A glutamine on a loop next to a helical surface is the most distinctive residue of this site on a bacterial protein tyrosine phosphatase. The binder was a nanobody, numbered sequentially along its chain.

Target sequence: MKVLILCTGNSCRSQMAHGFLQALAPGYEVFSAGTHPAKEVHPFAVQVMAELQIDISKHQPRSVNQYLLEPWDLVWTVCGDAEENCPLFTGQVGKQIHLGFADPARFSGTPEEVLQGFRQVRDEIGSVCNRLINKKEAGCHLD

Starting nanobody: QVQLQESGGGLVQPGGSLRLSCAASGTISRIILMGWYRQAPGKERELVASINVGGITKYAESVEGRFTISRDNVKNTLYLQMNSLKPEDTAMYYCRDDFGKSWGQGTQVTVSS

The predicted pose of the binder on its target:
Amino acid sequence: MKVLILCTGNSCRSQMAHGFLQALAPGYEVFSAGTHPAKEVHPFAVQVMAELQIDISKHQPRSVNQYLLEPWDLVWTVCGDAEENCPLFTGQVGKQIHLGFADPARFSGTPEEVLQGFRQVRDEIGSVCNRLINKKEAGCHLD
Amino acid sequence: QVQLQESGGGLVQPGGSLRLSCAASGTISRIILMGWYRQAPGKERELVASINVGGITKYAESVEGRFTISRDNVKNTLYLQMNSLKPEDTAMYYCRDDFGKSWGQGTQVTVSS
Repeated sequence: MKVLILCTGNSCRSQMAHGFLQALAPGYEVFSAGTHPAKEVHPFAVQVMAELQIDISKHQPRSVNQYLLEPWDLVWTVCGDAEENCPLFTGQVGKQIHLGFADPARFSGTPEEVLQGFRQVRDEIGSVCNRLINKKEAGCHLD
Repeated sequence: QVQLQESGGGLVQPGGSLRLSCAASGTISRIILMGWYRQAPGKERELVASINVGGITKYAESVEGRFTISRDNVKNTLYLQMNSLKPEDTAMYYCRDDFGKSWGQGTQVTVSS
């Protein structure tokens, strides 16, 4: 199964979802991208995933344009804030889903308060990834 | 929630070995991070060893080289092999699903001469 996870920056939410899904389903081909990719994976995203012993430190944000010419089984858009224009994938895809999360990079506060926000979004993403894998194995349709 | 049940604790002499087991009610191969914790009398509960869904392990410095965490996805069981036991390893040992935040009830390990 070939999966593309999309966000705007590909530095936080889509990278955490990428790490979770690849760890839960090692037989999947998992990729992530953004419409306006950041220069690097957010350090707090790397840190909170490392707390679960999932290493995304070598991931690099990538443009969605690199993936438009090939077919995908699933495209999952993870942006969901009201102020965000979530990208719609215009390439060849079997199924698109939109299951979005708050952008933890927009949280304000002390570094520890922001980091706790990253943990909350990480946990939400991990729970959704678990449900997606369980539903697929049970033959349940994802919608 | 995954239900967890520990077993294999007991009384052992210094230098001895024990193998702890943690039976899970759910599919252990889908648990993102599991661990063994211990609590000695008068001390706070501490992480001893952990293993994630990808098989990546982590150990407390005090037990590295002596303890080995492993899991059996067919039997839905998490293990802790404890070798070269010391009196300082005396504690109640707990299994935990760290991501799901559920605990077992614990099994006592006592190391005494």

In the starting complex, CDR2 gathered around that glutamine, the target's Gln53, while CDR1 and CDR3 lay against the helices, sharing the target's Phe20 and Leu52. All structures and binding outcomes here were computed, and none was measured. Each mutant carried swaps in the nanobody and was compared with the template, the best design up to that point.

## Positions 30 and 56

The first mutant combined Arg30 to Tyr in CDR1 with Ile56 to Val in CDR2. Arg30 had packed on the target's Ile133 and Glu137, forming a salt bridge with the latter, and Ile56 had lain against Gln53. The mutant ranked higher and became the template. Tyr30 gave up the salt bridge but packed on Ile133 and Asn134, its backbone hydrogen bonding to Asn130. Val56 kept the old packing and backbone bond to Gln53. The ring may suit this helix better than a flexible charge, though neither swap was tested alone.

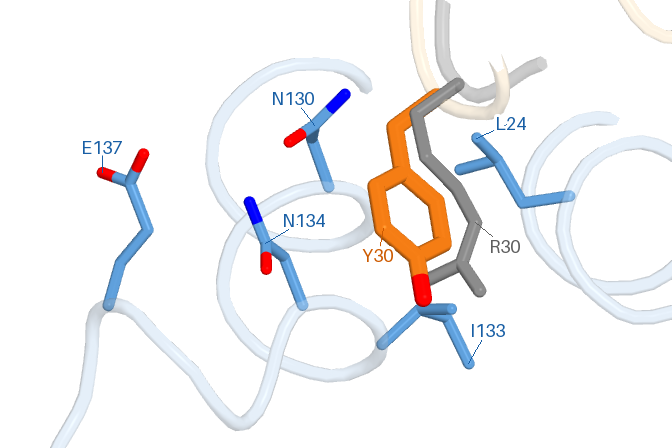
Arg30 to Tyr near the target's Asn130, Ile133, Asn134 and Glu137, with the old side chain gray, the new one orange and target residues blue. Dashes in these pictures mark polar contacts in a single prediction; the discussion ignores those that don't recur across predictions.

## Positions 57 and 99

Thr57 to Asn came with Phe99 to Tyr. Thr57 only grazed the target's Gln53, whereas Phe99, in CDR3, rested on Phe20, Leu52, Asp123 and Gly126. Predicted binding was far worse. Tyr99 hydrogen bonded to the Asp123 backbone but left Phe20 and Gly126, and Val56 lost its packing on Gln53. The hydroxyl may have drawn the ring out of a mostly nonpolar seat.

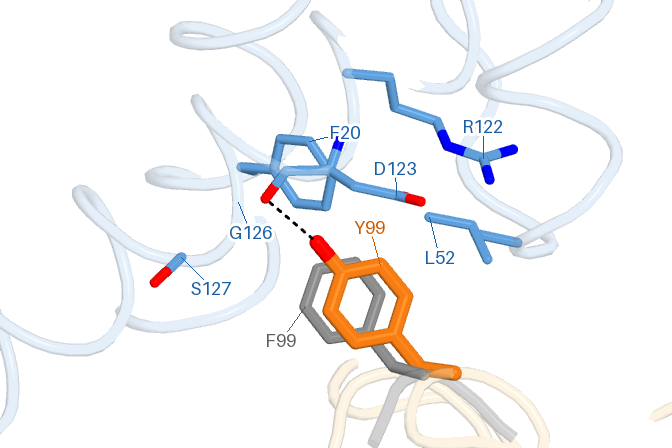
Phe99 to Tyr among the target's Phe20, Leu52, Asp123 and Gly126.

## Positions 52 and 58

Next were Asn52 to Ala and Lys58 to Asn. The nanobody's Asn52 hydrogen bonded to the backbone of the target's Leu52 and Gln53, while Lys58 hardly reached Gln53. This mutant ranked far lower, with no reliable docking. Alanine has no side-chain group to make those bonds, which seems the likelier cause.

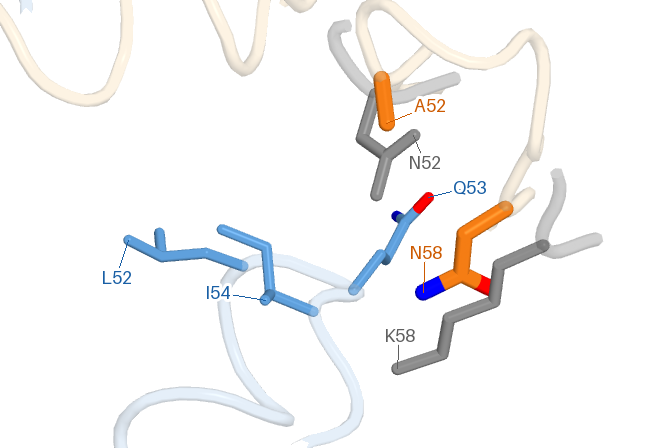
Asn52 to Ala and Lys58 to Asn by the target's Leu52, Gln53 and Ile54.

## Positions 30 and 33

Tyr30 to Asn and Leu33 to Asn altered CDR1 where it packed on the target's Ile133 and Asn134, and on Leu52 and Gln53, respectively. The pair was predicted to bind much worse, and its placement was uncertain. Small amides probably replaced too little of the nonpolar surface.

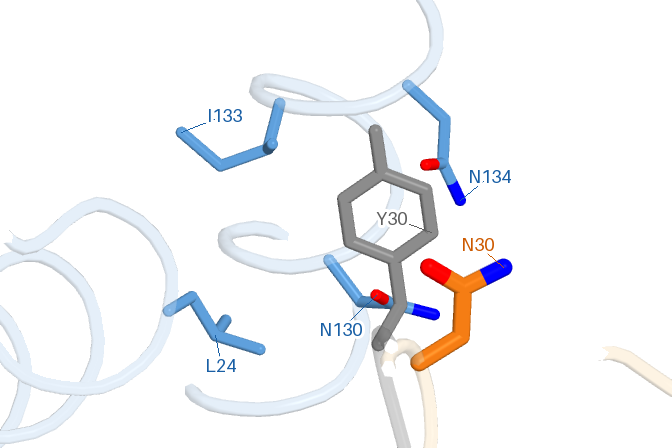
Tyr30 to Asn near the target's Leu24, Asn130, Ile133 and Asn134.

## Positions 30 and 53

Tyr30 to Asp replaced the ring lying on the target's Ile133, and Val53 to Ile enlarged the CDR2 residue touching Ala23 and Leu24. The ranking fell steeply, and no convincing complex emerged. A carboxylate beside nonpolar residues could be costly, as could crowding at position 53.

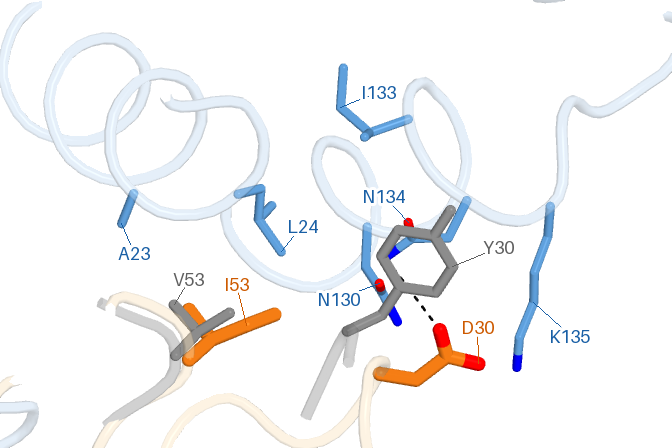
Tyr30 to Asp and Val53 to Ile with the target's Ala23, Leu24, Ile133 and Asn134.

## Positions 30 and 57

Tyr30 to Phe removed the hydroxyl from the ring on the target's Ile133 and Asn134, and Thr57 to Ser trimmed a marginal neighbour of Gln53. The mutant ranked about level with the template, which was retained. Phe30 kept tyrosine's contacts and added Leu24, while the nanobody's Ile32 slipped off Leu52. The hydroxyl thus appeared dispensable.

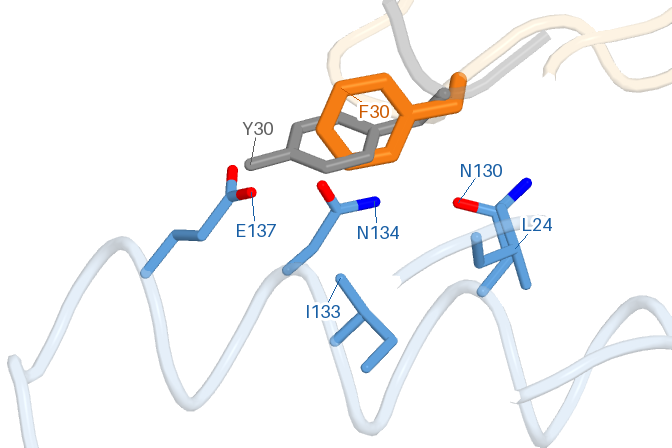
Tyr30 to Phe beside the target's Leu24, Asn130, Ile133 and Asn134.

## Positions 32 and 56

Ile32 to Met was paired with Val56 to Ile. Ile32 sat on the target's Phe20 and Leu52, and Val56 on Gln53. The result ranked far lower. Met32 kept Phe20 but traded Leu52 for Leu24 and Gly126, and Ile56 retained only its backbone bond. Longer side chains may have loosened the fit around the target's loop.

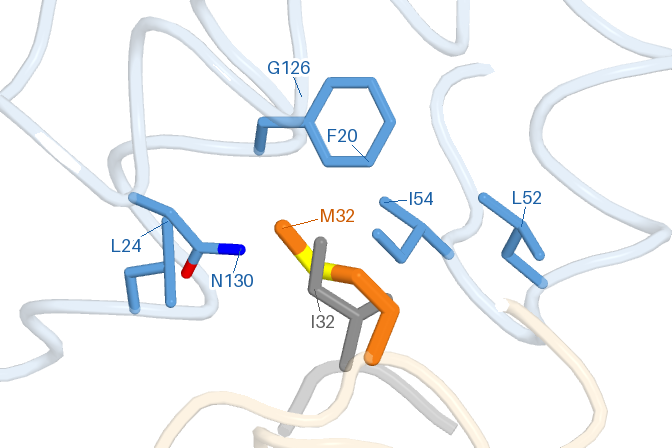
Ile32 to Met among the target's Phe20, Leu24, Leu52 and Gly126.

## Positions 56 and 99

Val56 to Leu changed the residue against the target's Gln53, and Phe99 to Val removed the ring spanning Phe20, Leu52, Asp123 and Gly126. Binding was predicted to be far worse, with no trustworthy pose. Valine is hydrophobic but presumably too short to cover that patch, and Leu56 may have contributed.

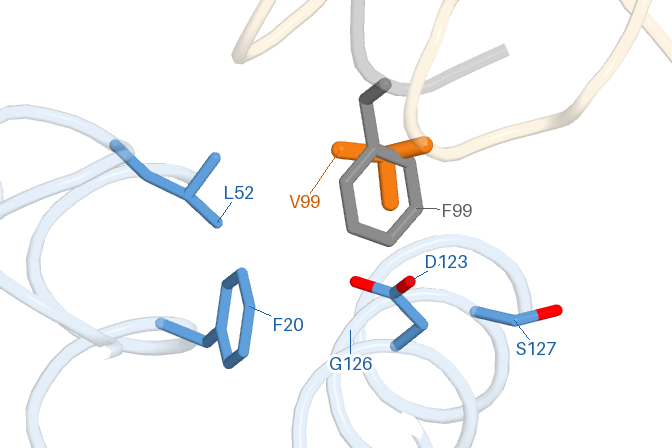
Phe99 to Val facing the target's Phe20, Leu52, Asp123 and Gly126.

## Positions 30 and 99

Tyr30 to Ser and Phe99 to Asn replaced the rings over the target's Ile133 and Phe20, respectively. This mutant ranked lower. Ser30 held only the backbone bond to Asn130, and Asn99 merely brushed Leu52. Lost packing probably accounted for the drop, although the contacts do not explain why it was milder than with Tyr99.

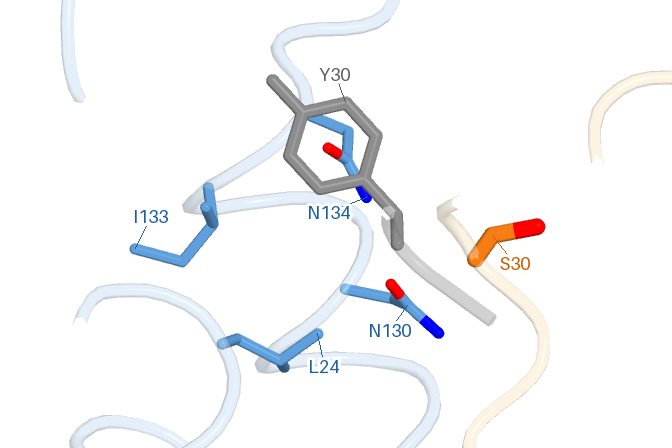
Tyr30 to Ser near the target's Asn130, Ile133 and Asn134.

## Positions 30 and 32

Tyr30 to Arg restored the original residue by the target's Ile133, while Ile32 to Phe put a ring where isoleucine had met Phe20 and Leu52. The combination was predicted to bind worse. Arg30 turned to Leu24, bonding to its backbone, and did not recover the salt bridge. Phe32 touched Phe20, Leu24, Gly126 and Asn130 but, like methionine, left Leu52, and Val56 again stopped packing on Gln53. Extra bulk may have shifted the nanobody off the loop.

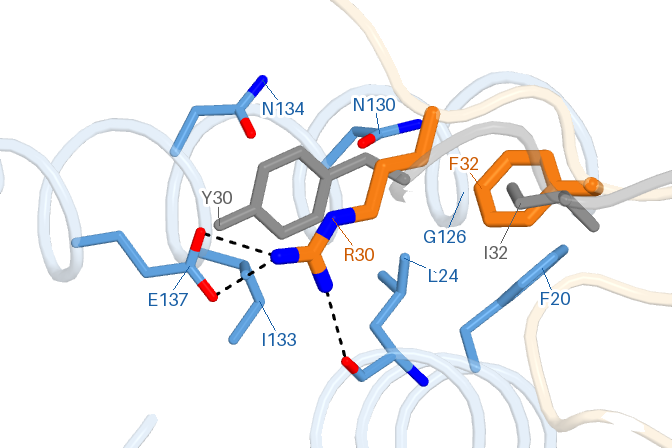
Ile32 to Phe and Tyr30 to Arg with the target's Phe20, Leu24, Gly126 and Asn130.

## Positions 30 and 57 again

Tyr30 to Asp returned, now with Thr57 to Ala. Tyrosine had covered the target's Ile133 and Asn134, and threonine had scarcely met Gln53. The mutant ranked much lower. Asp30 touched only Asn134, without the backbone bond to Asn130, and Lys58 replaced Val56 in packing on Gln53. Since Ala57 remained peripheral, the aspartate was the likelier cause.

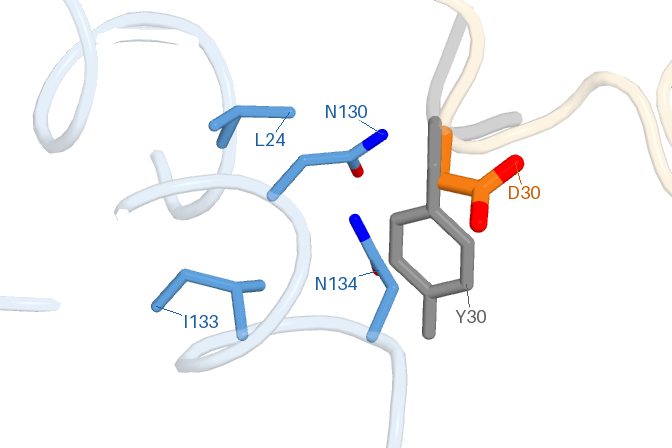
Tyr30 to Asp beside the target's Asn130, Ile133 and Asn134.

## Positions 28 and 50

Ile28 to Ser changed a CDR1 residue with no consistent target contact, and Ser50 to Thr added a methyl to a CDR2 residue hydrogen bonded to the target's Gln53. This mutant was predicted to bind better and became the template. The Ser28 backbone bonded to Asn134, and Thr50 kept the bond to Gln53. A smaller residue may have let CDR1 approach the helix, but the credit cannot be divided between the swaps.

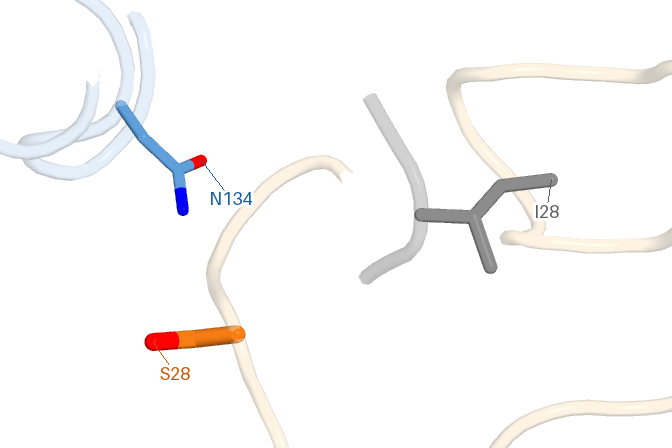
Ile28 to Ser by the target's Asn134, with the old binder laid onto the new pose.

## Positions 52 and 56

Asn52 to His and Val56 to Asn changed the residue bonded to the target's loop backbone and a neighbour packed on Gln53. The ranking dropped sharply, and the nanobody could not be placed with confidence. Histidine can form hydrogen bonds, but perhaps not with asparagine's geometry, and Asn56 offered less nonpolar surface.

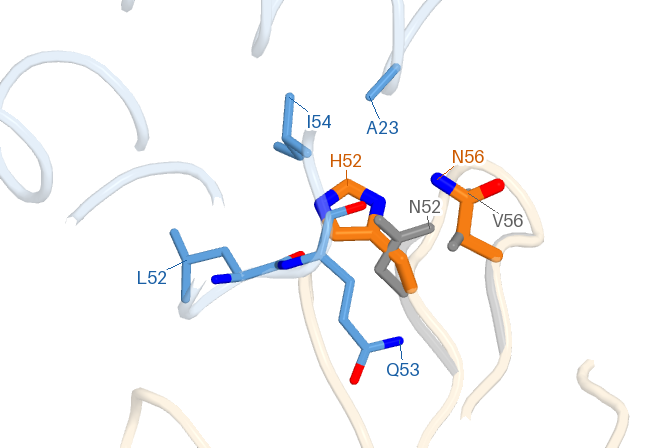
Asn52 to His and Val56 to Asn by the target's Leu52 and Gln53, with the mutant laid onto the template's pose.

## Positions 33 and 99

Leu33 to Trp accompanied Phe99 to Asn. Leu33 lay on the target's Leu52 and Gln53, and Phe99, in this template, on Leu52 and Asp123. The prediction was for far worse binding, without a dependable pose. Tryptophan may have crowded the loop while asparagine uncovered Leu52.

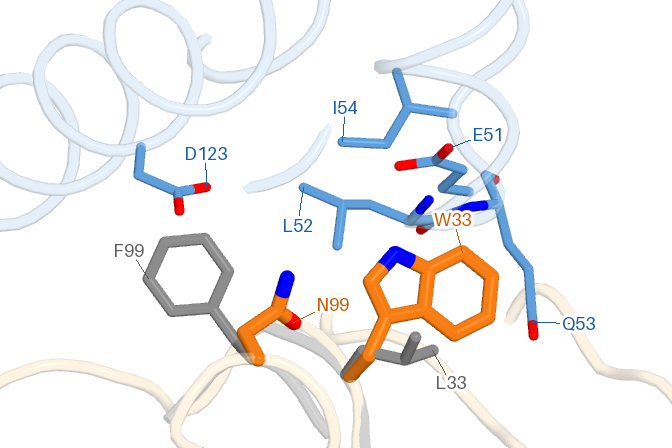
Phe99 to Asn and Leu33 to Trp near the target's Leu52, Gln53 and Asp123, with the mutant laid onto the template's pose.

## Positions 33 and 50

Leu33 to Thr and Thr50 to His both involved partners of the target's Gln53, the first packing on it and the second hydrogen bonding. The mutant ranked far lower, and its docking was unresolved. Threonine may have been too short, or histidine too bulky to replace a hydroxyl.

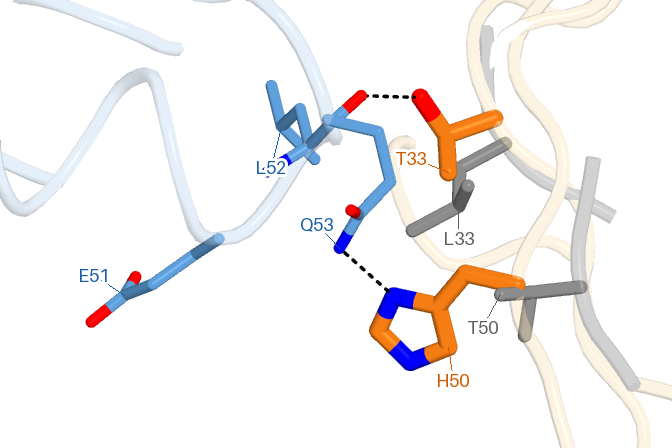
Leu33 to Thr and Thr50 to His beside the target's Glu51, Leu52 and Gln53.

## Positions 30 and 51

Tyr30 to Gln came with Ile51 to Phe. Tyr30 now packed on the target's Leu24, with its backbone still bonded to Asn130, and the nanobody's Ile51 just skimmed Gln53. Predicted binding was much worse. The pose shifted: Gln30 kept Leu24 but lost Asn130, Phe51 made no steady contact, and Val56 lost its backbone bond to Gln53. Phe99 regained Phe20 and Gly126, apparently too little to offset those bonds.

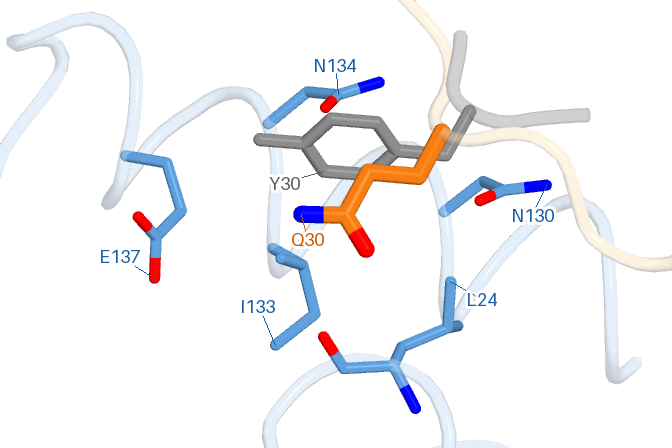
Tyr30 to Gln near the target's Leu24, Asn130 and Ile133.

## Positions 28 and 53

Ser28 to Tyr and Val53 to Met enlarged the residues bonded to the target's Asn134 and packed on Ala23 and Leu24, respectively. This mutant ranked far lower. Tyr28 hardly reached Asn134, Met53 kept valine's partners, and Ile32 gained Gly126. As with the original isoleucine, bulk at position 28 may have prevented the backbone bond.

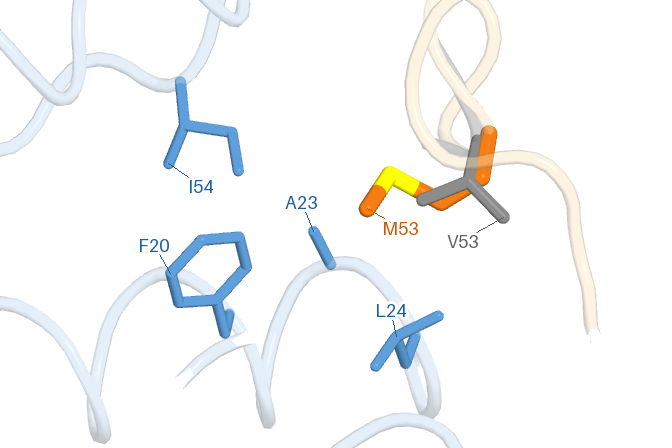
Val53 to Met against the target's Phe20, Ala23 and Leu24.

## What the predictions favor

The best design carried Ile28 to Ser, Arg30 to Tyr, Ser50 to Thr and Ile56 to Val. It ranked far higher than the start and had a confidently predicted interface.

Final nanobody: QVQLQESGGGLVQPGGSLRLSCAASGTSSYIILMGWYRQAPGKERELVATINVGGVTKYAESVEGRFTISRDNVKNTLYLQMNSLKPEDTAMYYCRDDFGKSWGQGTQVTVSS

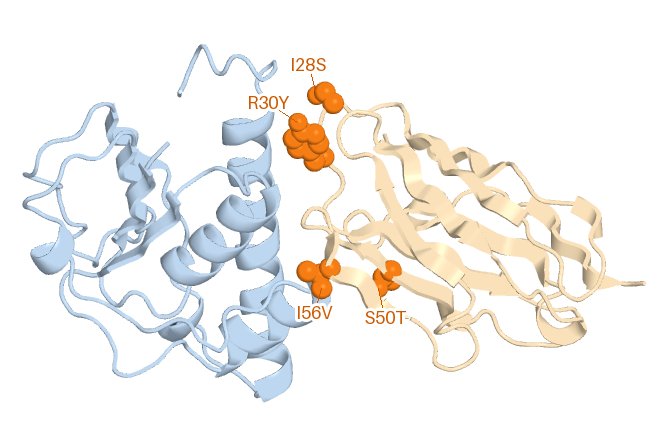
The final complex, with the target pale blue, the nanobody pale orange and side chains differing from the start as orange spheres.

At the target's Gln53 loop, the predictions favor compact, well-placed partners: a small hydroxyl at nanobody position 50, Asn52 to bond the loop backbone, and Leu33 and Val56 for packing. Over the target's Phe20, Ala23, Leu24 and Leu52, they favor the nonpolar Ile32, Val53 and Phe99. Along the helix bearing Asn130 and Asn134, they favor a small residue at 28 and tyrosine or phenylalanine at 30, with the CDR1 backbone supplying the hydrogen bonds.

Because swaps came in pairs, individual preferences remain inferences. The pattern argues against charged or nonaromatic polar residues at 30, shrinking Phe99 or adding a hydroxyl to it, replacing Leu33 or Asn52, and extra bulk at 28, 32 or 53.